# Side-chain swaps in a nanobody against a polyadenylate-binding protein 5 RRM domain

The target is an RRM domain of human polyadenylate-binding protein 5.

Target sequence: GNIFIKNLDKSIDNRALFYLFSAFGNILSCKVVCDDNGSKGYAYVHFDSLAAANRAIWHMNGVRLNNRQVYVGRFKF

Starting nanobody, numbered sequentially along the chain: QVQLVESGGGMVQPGGSLRLSCAASGFTISDYHMSWVRRAPGKGPEWVSTIYAYVNVTSYADSVKGRFTISRDNAKNTLYLQMNSLKPEDTALYYCTATGPRTVVGPRGEYQYWGQGTQVTVSS

The predicted pose of the binder on its target:
């Protein structure tokens, strides 16, 4: 199960993303999208199950992380 | 033995400030999600704020955003809640909680270890 996170505060790096979302299930991969100036404010997390992705969305969508309200939803290619 | 001891509560007028402290022993607070949860008279527990395990990321309930600040001092193994611009609806028993990093916290979360609570009363 893949999720997309938007409006992610620039202080939140790959390590923080991993620890924040590991409560919802086993993470196969995760990445904060960056350019030469640092975080672009969005990220992807790939869980090993749909249930973990659904839990992450249910609990985290709309939560303020470091004072920025995040969008968490299903990732579509 | 896990212990959480809150202090700093009291009576304050609307618009006032208080700083709550939570001294932790028996574990390292940076390894746990550390949260403040409050219980107003006649209401169930309400999540207030979390500082997450291993990282310097914080979150707040909408009702306290911009007024409350959670922080931790890892050297003193102590959690803090700075409460500014207090309102009568902030009146509650405030609990310090610790939850393992793989357990969900927040408005729909669960909390493993609880202190005894410290009373905050905001009235004219």
């Amino acid at each position: 199960g893949n999720i997309f996170i938007k409006n992610l505060d620039k202080s939140i790096d790959n390590r923080a993303l991993f620890y924040l979302f590991s409560a919802f299930g086993n993470i196969l991969s995760c990445k904060v999208v960056c350019d030469d100036n640092g975080s672009k404010g969005y990220a992807y997390v790939h869980f090993d199950s749909l249930a973990a992705a659904n839990r992450a969305i249910w609990h985290m969508n709309g939560v303020r992380l470091n004072n920025r309200q995040v969008y968490v939803g299903r990732f579509k290619f | 033995q896990v212990q959480l001891v809150e202090s700093g509560g009291g009576m304050v007028q609307p618009g006032g400030s208080l700083r709550l402290s939570c001294a932790a022993s028996g574990f390292t607070i940076s390894d746990y999600h550390m949260s403040w949860v409050r219980r107003a008279p006649g209401k169930g527990p309400e999540w207030v704020s979390t500082i997450y395990a291993y990282v310097n990321v914080t979150s707040y309930a909408d009702s306290v955003k911009g007024r409350f600040t959670i922080s931790r001092d890892n050297a003193k193994n102590t959690l803090y809640l700075q409460m500014n611009s207090l309102k009568p609806e902030d009146t509650a028993l405030y609990y310090c909680t610790a939850t393992g990093p793989r357990t969900v916290v927040g408005p729909r979360g669960e909390y493993q270890y609880w202190g005894q609570g410290t009373q905050v009363t905001v009235s004219s």

All structures and outcomes here reflect how a computational model sees the interface, and none comes from an experiment.

## Round 1: P101→L

The swap P101→L, in the binder's CDR3, is predicted to be beneficial. Proline only grazes target S22 and A23, whereas leucine packs against Y19 on the same helix, a hydrophobic contact that may explain the gain. Elsewhere, binder S59 gains a hydrogen bond to the target R64 backbone, while binder V55 and V104 lose contact with target Y19 and A23, respectively. This variant becomes the reference, the design on which further swaps are made and judged.

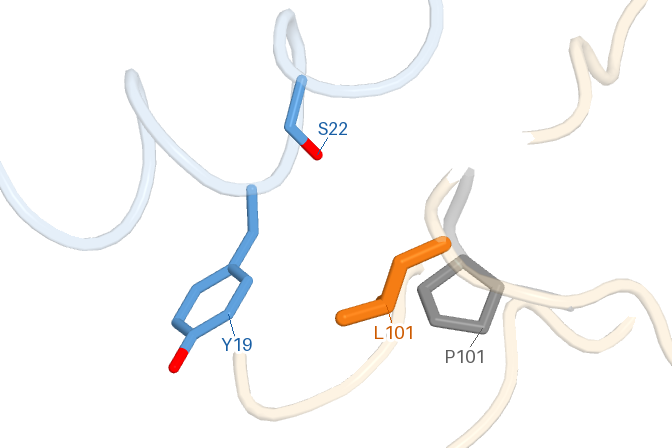
P101→L near target Y19 and S22, with the old side chain in gray, the new one in orange and target residues in blue. Each close-up shows one of several predicted models, with close polar atoms joined by dashes; the text follows the consensus of the predictions, so the two can differ.

## Round 2: Y52→V

With Y52→V in CDR2, the nanobody is far less likely to bind, by the model. The tyrosine rests on target L20 and L65, which form a hydrophobic patch spanning a helix and a strand. Valine merely brushes target Y19 and L20 and is probably too short to cover this patch. The reference keeps Y52.

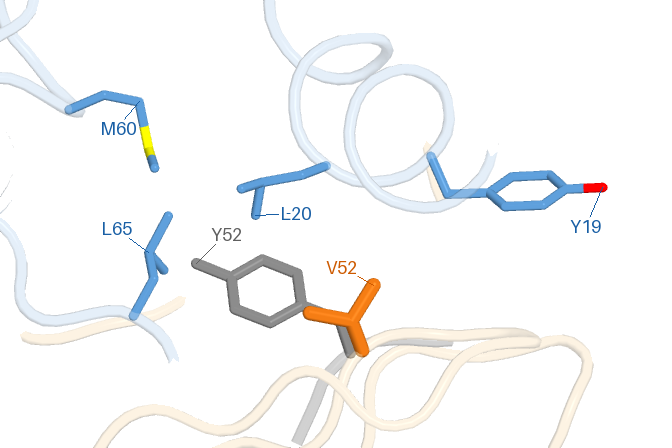
Y52→V with target Y19, L20, M60 and L65.

## Round 3: V104→F

V104→F in CDR3 is inferior by the score and is dropped. Valine sits against target F24 and H59, and phenylalanine keeps both while also reaching A23 and R55. The added contacts do not explain the decline, although the large ring may fit awkwardly between these helical residues.

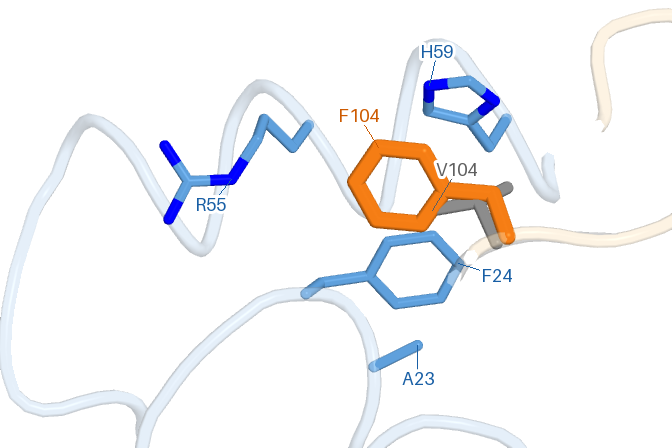
V104→F with target A23, F24, R55 and H59.

## Round 4: Y52→F

Y52→F is predicted to be neutral, so the tyrosine stays. Phenylalanine covers target L20 and L65 just as tyrosine does. Together with the valine result, this suggests that the ring does the work at binder position 52 and the hydroxyl adds little.

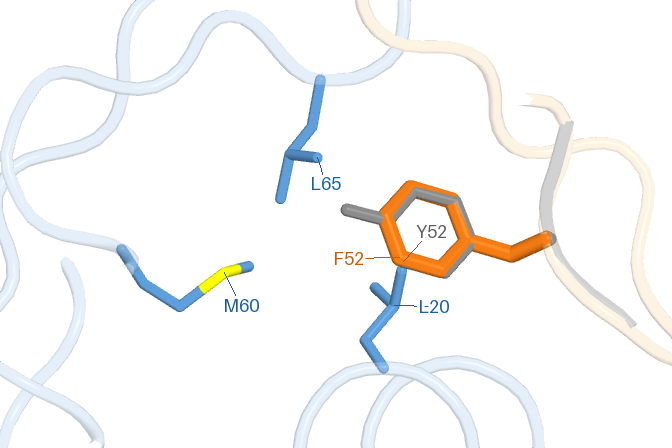
Y52→F with target L20, M60 and L65.

## Round 5: Y52→R

By the score, Y52→R is far inferior to the reference and is discarded. The model cannot place this variant reliably, so the arginine's contacts are unknown. A flexible, charged side chain is plausibly a poor substitute for an aromatic ring against target L20 and L65.

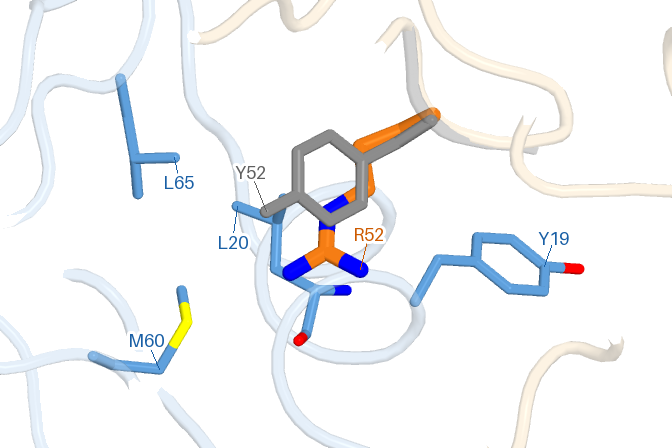
Y52→R overlaid on the reference pose, with target Y19, L20, M60 and L65.

## Round 6: S59→E

The CDR2 swap S59→E is predicted to be strongly deleterious. Serine hydrogen-bonds to the backbone of target R64, in a strand, and the glutamate variant has no dependable placement. Glutamate is longer, charged and unable to donate a hydrogen bond as a hydroxyl does, any of which could matter so near the target backbone. S59 is retained.

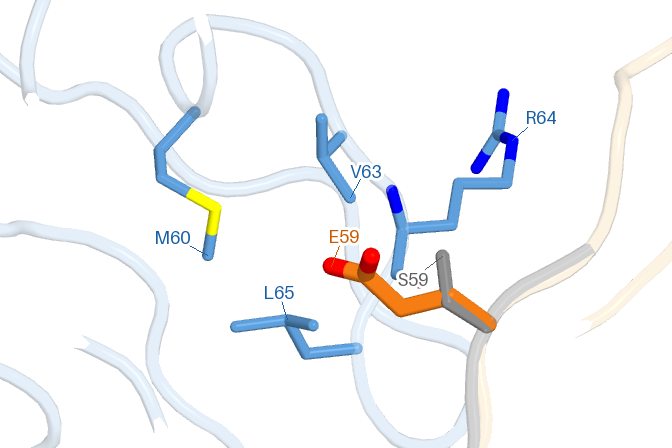
S59→E overlaid on the reference pose, with target M60, V63, R64 and L65.

## Round 7: V57→L

V57→L, also in CDR2, leaves the design much less likely to bind, by the model. Valine nestles among target I12, L20, L65 and N66, while the arrangement with leucine is uncertain. Both residues are hydrophobic, so the likely problem is size or shape in a snug site. The reference keeps V57.

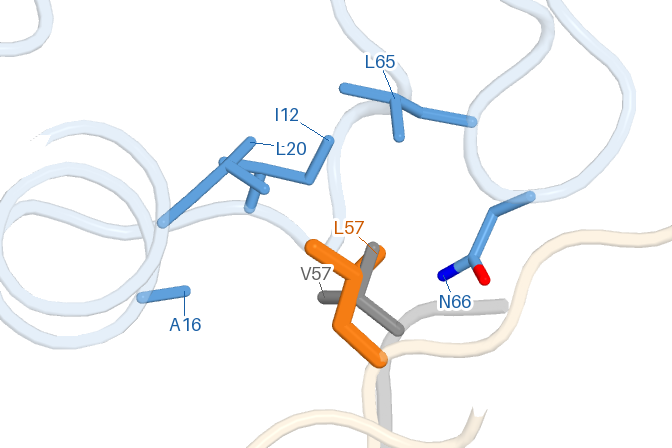
V57→L with target I12, A16, L20, L65 and N66.

## Round 8: R102→I

R102→I in CDR3 is predicted to be deleterious and is not adopted. Arginine lies in light contact with target S22, A23, G25 and N26, where a helix gives way to a loop, and isoleucine skims only A23. This partly polar edge may prefer a long side chain that can form hydrogen bonds, though such faint contacts are weak evidence.

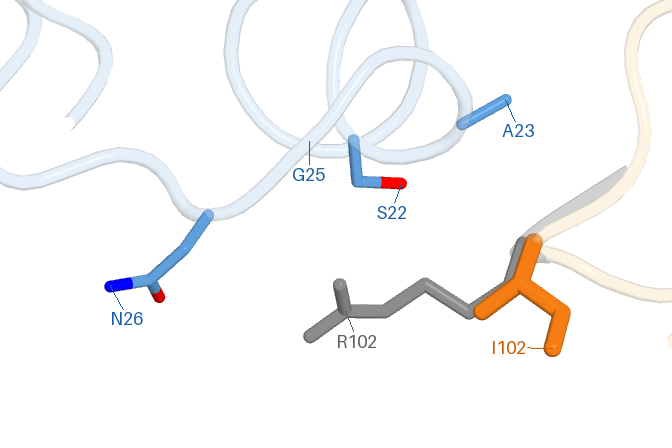
R102→I with target S22, A23, G25 and N26.

## Round 9: T58→A

The T58→A variant, altered in CDR2, is far inferior by the score. In the reference, threonine hydrogen-bonds to target loop residue N66 through both its backbone and its side chain. With alanine, the model finds no convincing complex. Losing the hydroxyl may be responsible, as may losing a branched residue that helps keep the backbone extended. T58 stays.

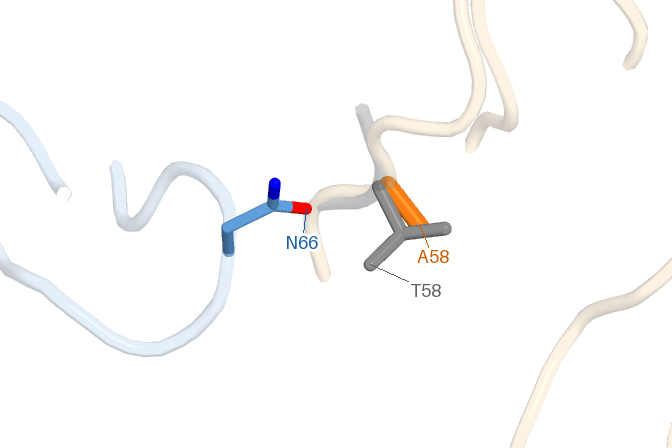
T58→A overlaid on the reference pose, with target N66.

## Round 10: T99→S

With T99→S in CDR3, the nanobody is more likely to bind, by the model. Neither residue makes a consistent contact with the target, so contacts do not explain the gain, and an indirect effect on loop shape is only a possibility. The new reference carries S99 and L101.

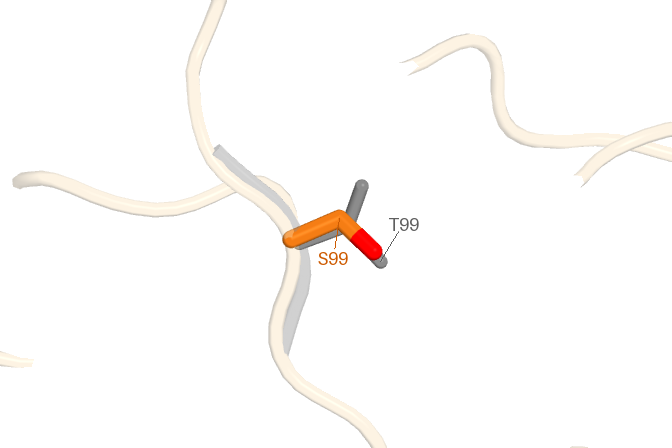
T99→S, with no target residue near enough to be drawn.

## Round 11: V55→W

V55→W in CDR2 is predicted to be highly deleterious, and valine is kept. Valine lies against A16 on a target helix, whereas the tryptophan variant cannot be positioned with confidence. There may be too little room beside this helix for a rigid double ring.

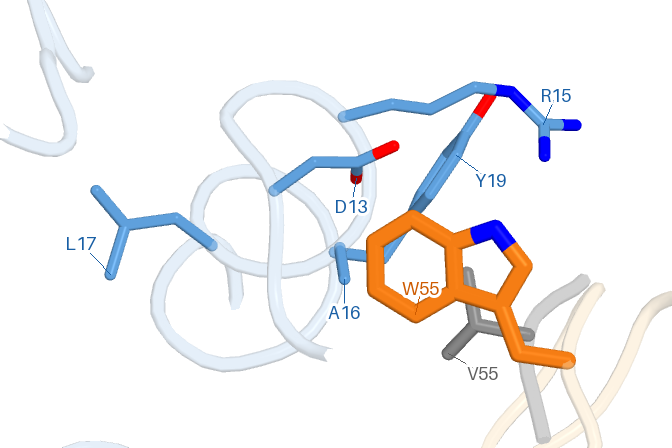
V55→W overlaid on the reference pose, with target D13, R15, A16, L17 and Y19.

## Round 12: V104→P

V104→P is superior by the score. In the current reference, valine contacts target A23, F24 and H59, and proline keeps the same partners. Nearby, binder P107 gains a contact with target V63. Proline restricts the backbone and may hold CDR3 in a shape that suits this surface. P104 joins S99 and L101 in the reference.

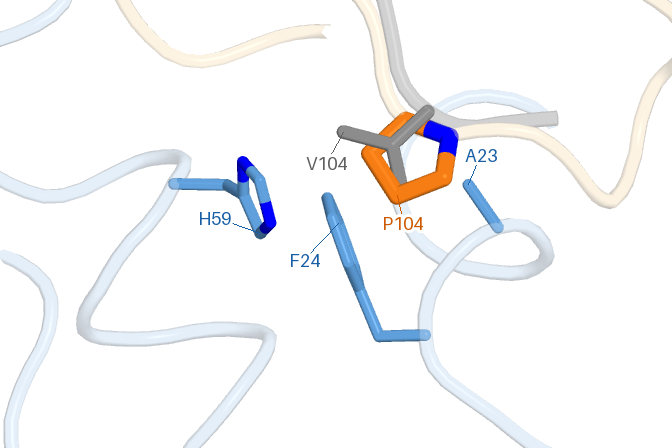
V104→P with target A23, F24 and H59.

## Round 13: Y54→R

After Y54→R in CDR2, the design is about as likely to bind as before, by the model. Either residue hydrogen-bonds through its backbone to target R15 and leans on target Y19, arginine presumably using its long aliphatic stem. Binder V55 gains contact with target Y19, while binder L101 loses the contact it makes with target S22 in the reference. Y54 stays.

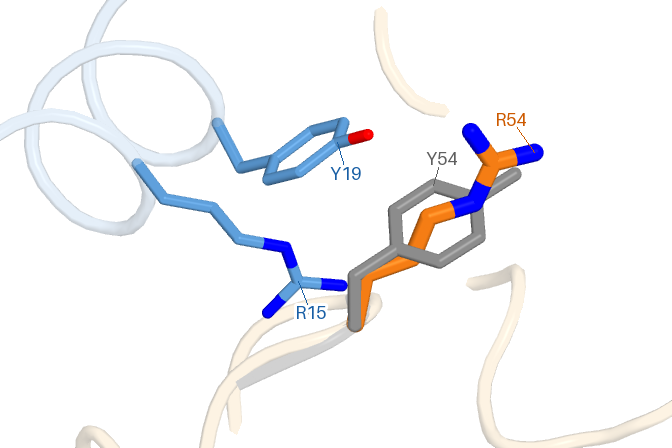
Y54→R with target R15 and Y19.

## Round 14: Y54→F

Y54→F is level with the reference by the score and is not carried forward. The bond from the binder backbone to target R15 and the packing against target Y19 both persist. The position seems tolerant, probably because that bond needs no particular side chain and several large residues can meet the target's ring.

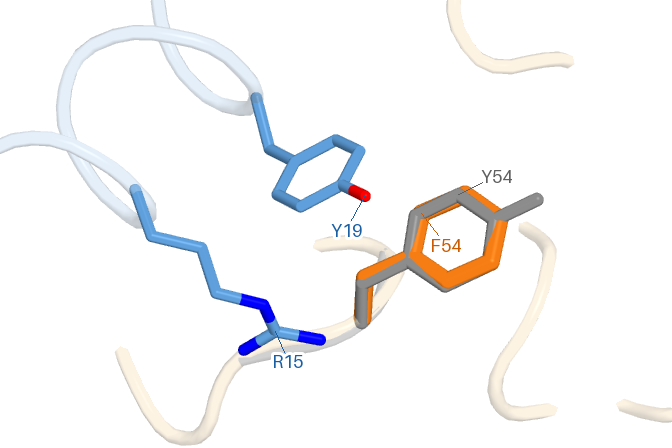
Y54→F with target R15 and Y19.

## Round 15: S59→F

S59→F makes the nanobody far less likely to bind, by the model, and is rejected. Phenylalanine trades serine's hydrogen bond to the target R64 backbone for packing against target V63 and L65. The salt bridge from binder framework residue D62 to target R64 also disappears, as do the contacts of binder V57 with target N66 and binder L101 with target S22. As with glutamate, the result suggests that this position needs a small polar residue.

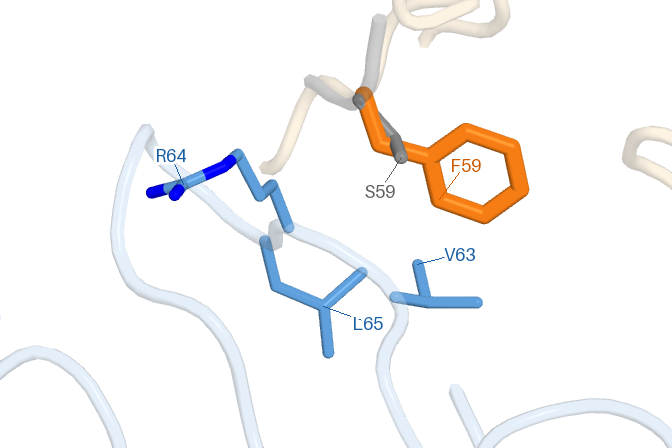
S59→F with target V63, R64 and L65.

## Round 16: N56→D

The predicted effect of N56→D in CDR2 is neutral, and the reference is unchanged. Asparagine and aspartate both make only glancing contact with target N66. The position appears peripheral enough to accept a negative charge on a side chain of similar size.

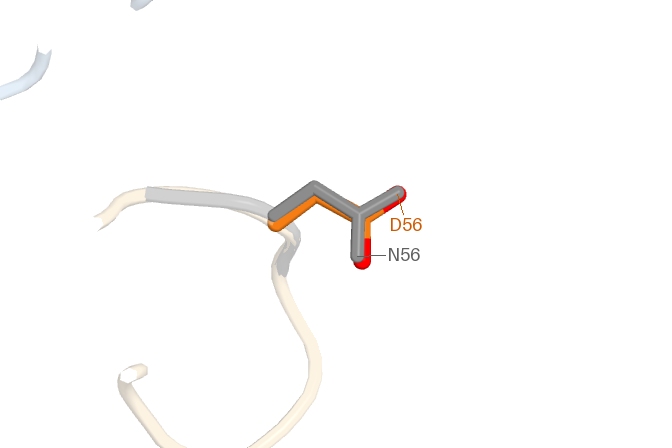
N56→D, with no target residue near enough to be drawn.

## Round 17: V55→I

By the score, V55→I is neither superior nor inferior, so valine remains. Isoleucine keeps the contact with target A16 and extends along the helix to Y19 and L20, with no evident benefit. Given the tryptophan result, the site seems to accept a modest increase in size but not a large one.

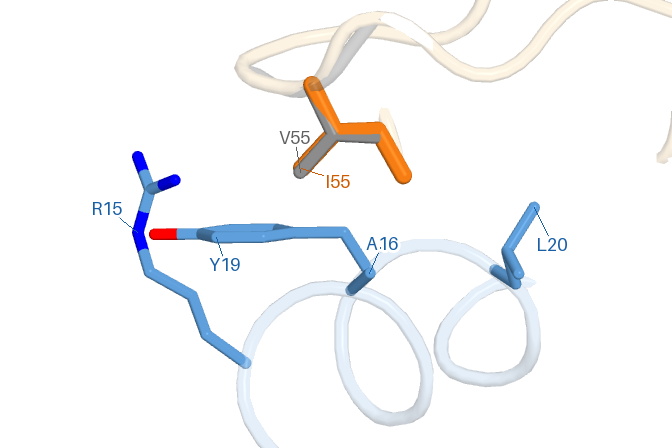
V55→I with target R15, A16, Y19 and L20.

## Round 18: P104→R

P104→R is predicted to be strongly deleterious. Arginine still meets target A23, F24 and H59, but it brings a positive charge close to target R55. Repulsion and the loss of proline's rigidity may both contribute, and the phenylalanine result also points to a preference for compact residues here. The reference keeps P104.

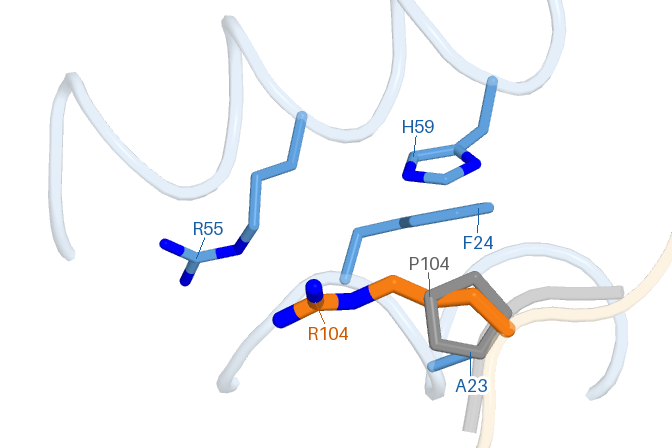
P104→R with target A23, F24, R55 and H59.

## Round 19: R108→M

The CDR3 swap R108→M is far inferior by the score and is set aside. Arginine lies against target W58 and hydrogen-bonds to its backbone, while the methionine variant yields no trustworthy arrangement. Methionine offers a long nonpolar chain but lacks the charged, hydrogen-bonding tip, which is probably what matters here.

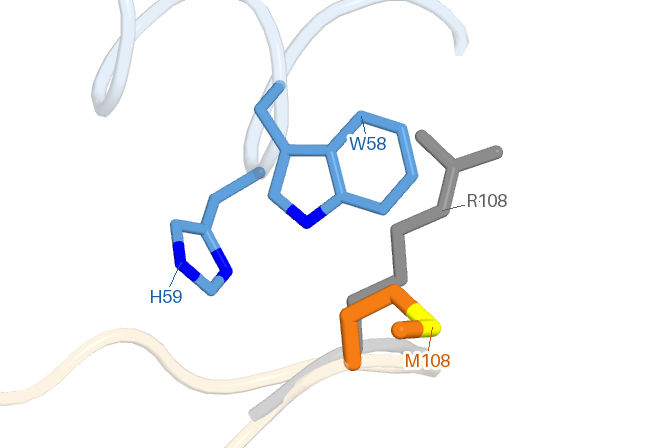
R108→M overlaid on the reference pose, with target W58 and H59.

## Final design: T99→S, P101→L and V104→P

The best design combines these three CDR3 swaps. It is far more likely to bind than the starting nanobody, by the model, and its interface is predicted with confidence.

Final sequence: QVQLVESGGGMVQPGGSLRLSCAASGFTISDYHMSWVRRAPGKGPEWVSTIYAYVNVTSYADSVKGRFTISRDNAKNTLYLQMNSLKPEDTALYYCTASGLRTPVGPRGEYQYWGQGTQVTVSS

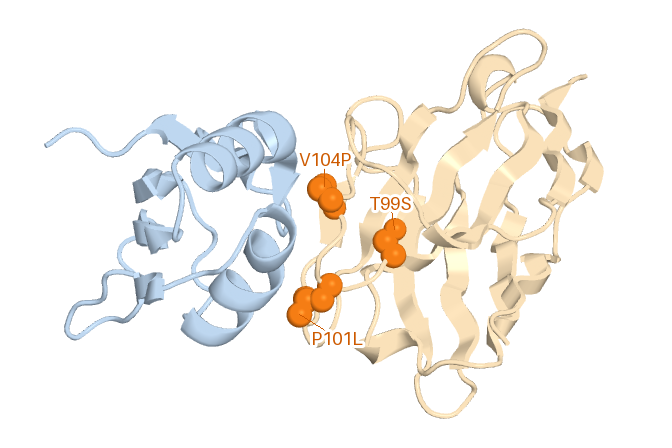
The whole final complex, with the target in pale blue, the binder in pale orange and the side chains that differ from the start as orange spheres.

The predictions favor a binder whose CDR2 fits closely over the hydrophobic patch at target L20 and L65, with an aromatic ring at position 52 and valine at 57. Beside these, binder T58 and S59 supply hydrogen bonds to target N66 and R64, and binder D62 forms a salt bridge with that arginine. There is more freedom at binder 54 (tyrosine, phenylalanine or arginine), 55 (valine or isoleucine) and 56 (asparagine or aspartate).

In CDR3, the predictions favor leucine at 101 against target Y19, a compact proline at 104 against target A23, F24 and H59, and arginine at 108 against target W58. Serine is preferred to threonine at 99, for no reason the contacts reveal. Arginine is preferred to isoleucine at 102, and in the final design it hydrogen-bonds to target N26 and the S22 backbone.

The changes to avoid in the binder, by these predictions, are removing the ring at 52, placing a very bulky residue at 55, enlarging 57 or 59, and stripping the polar groups from 58, 102 or 108. Large side chains at 104 are also disfavored, especially a positive one near target R55.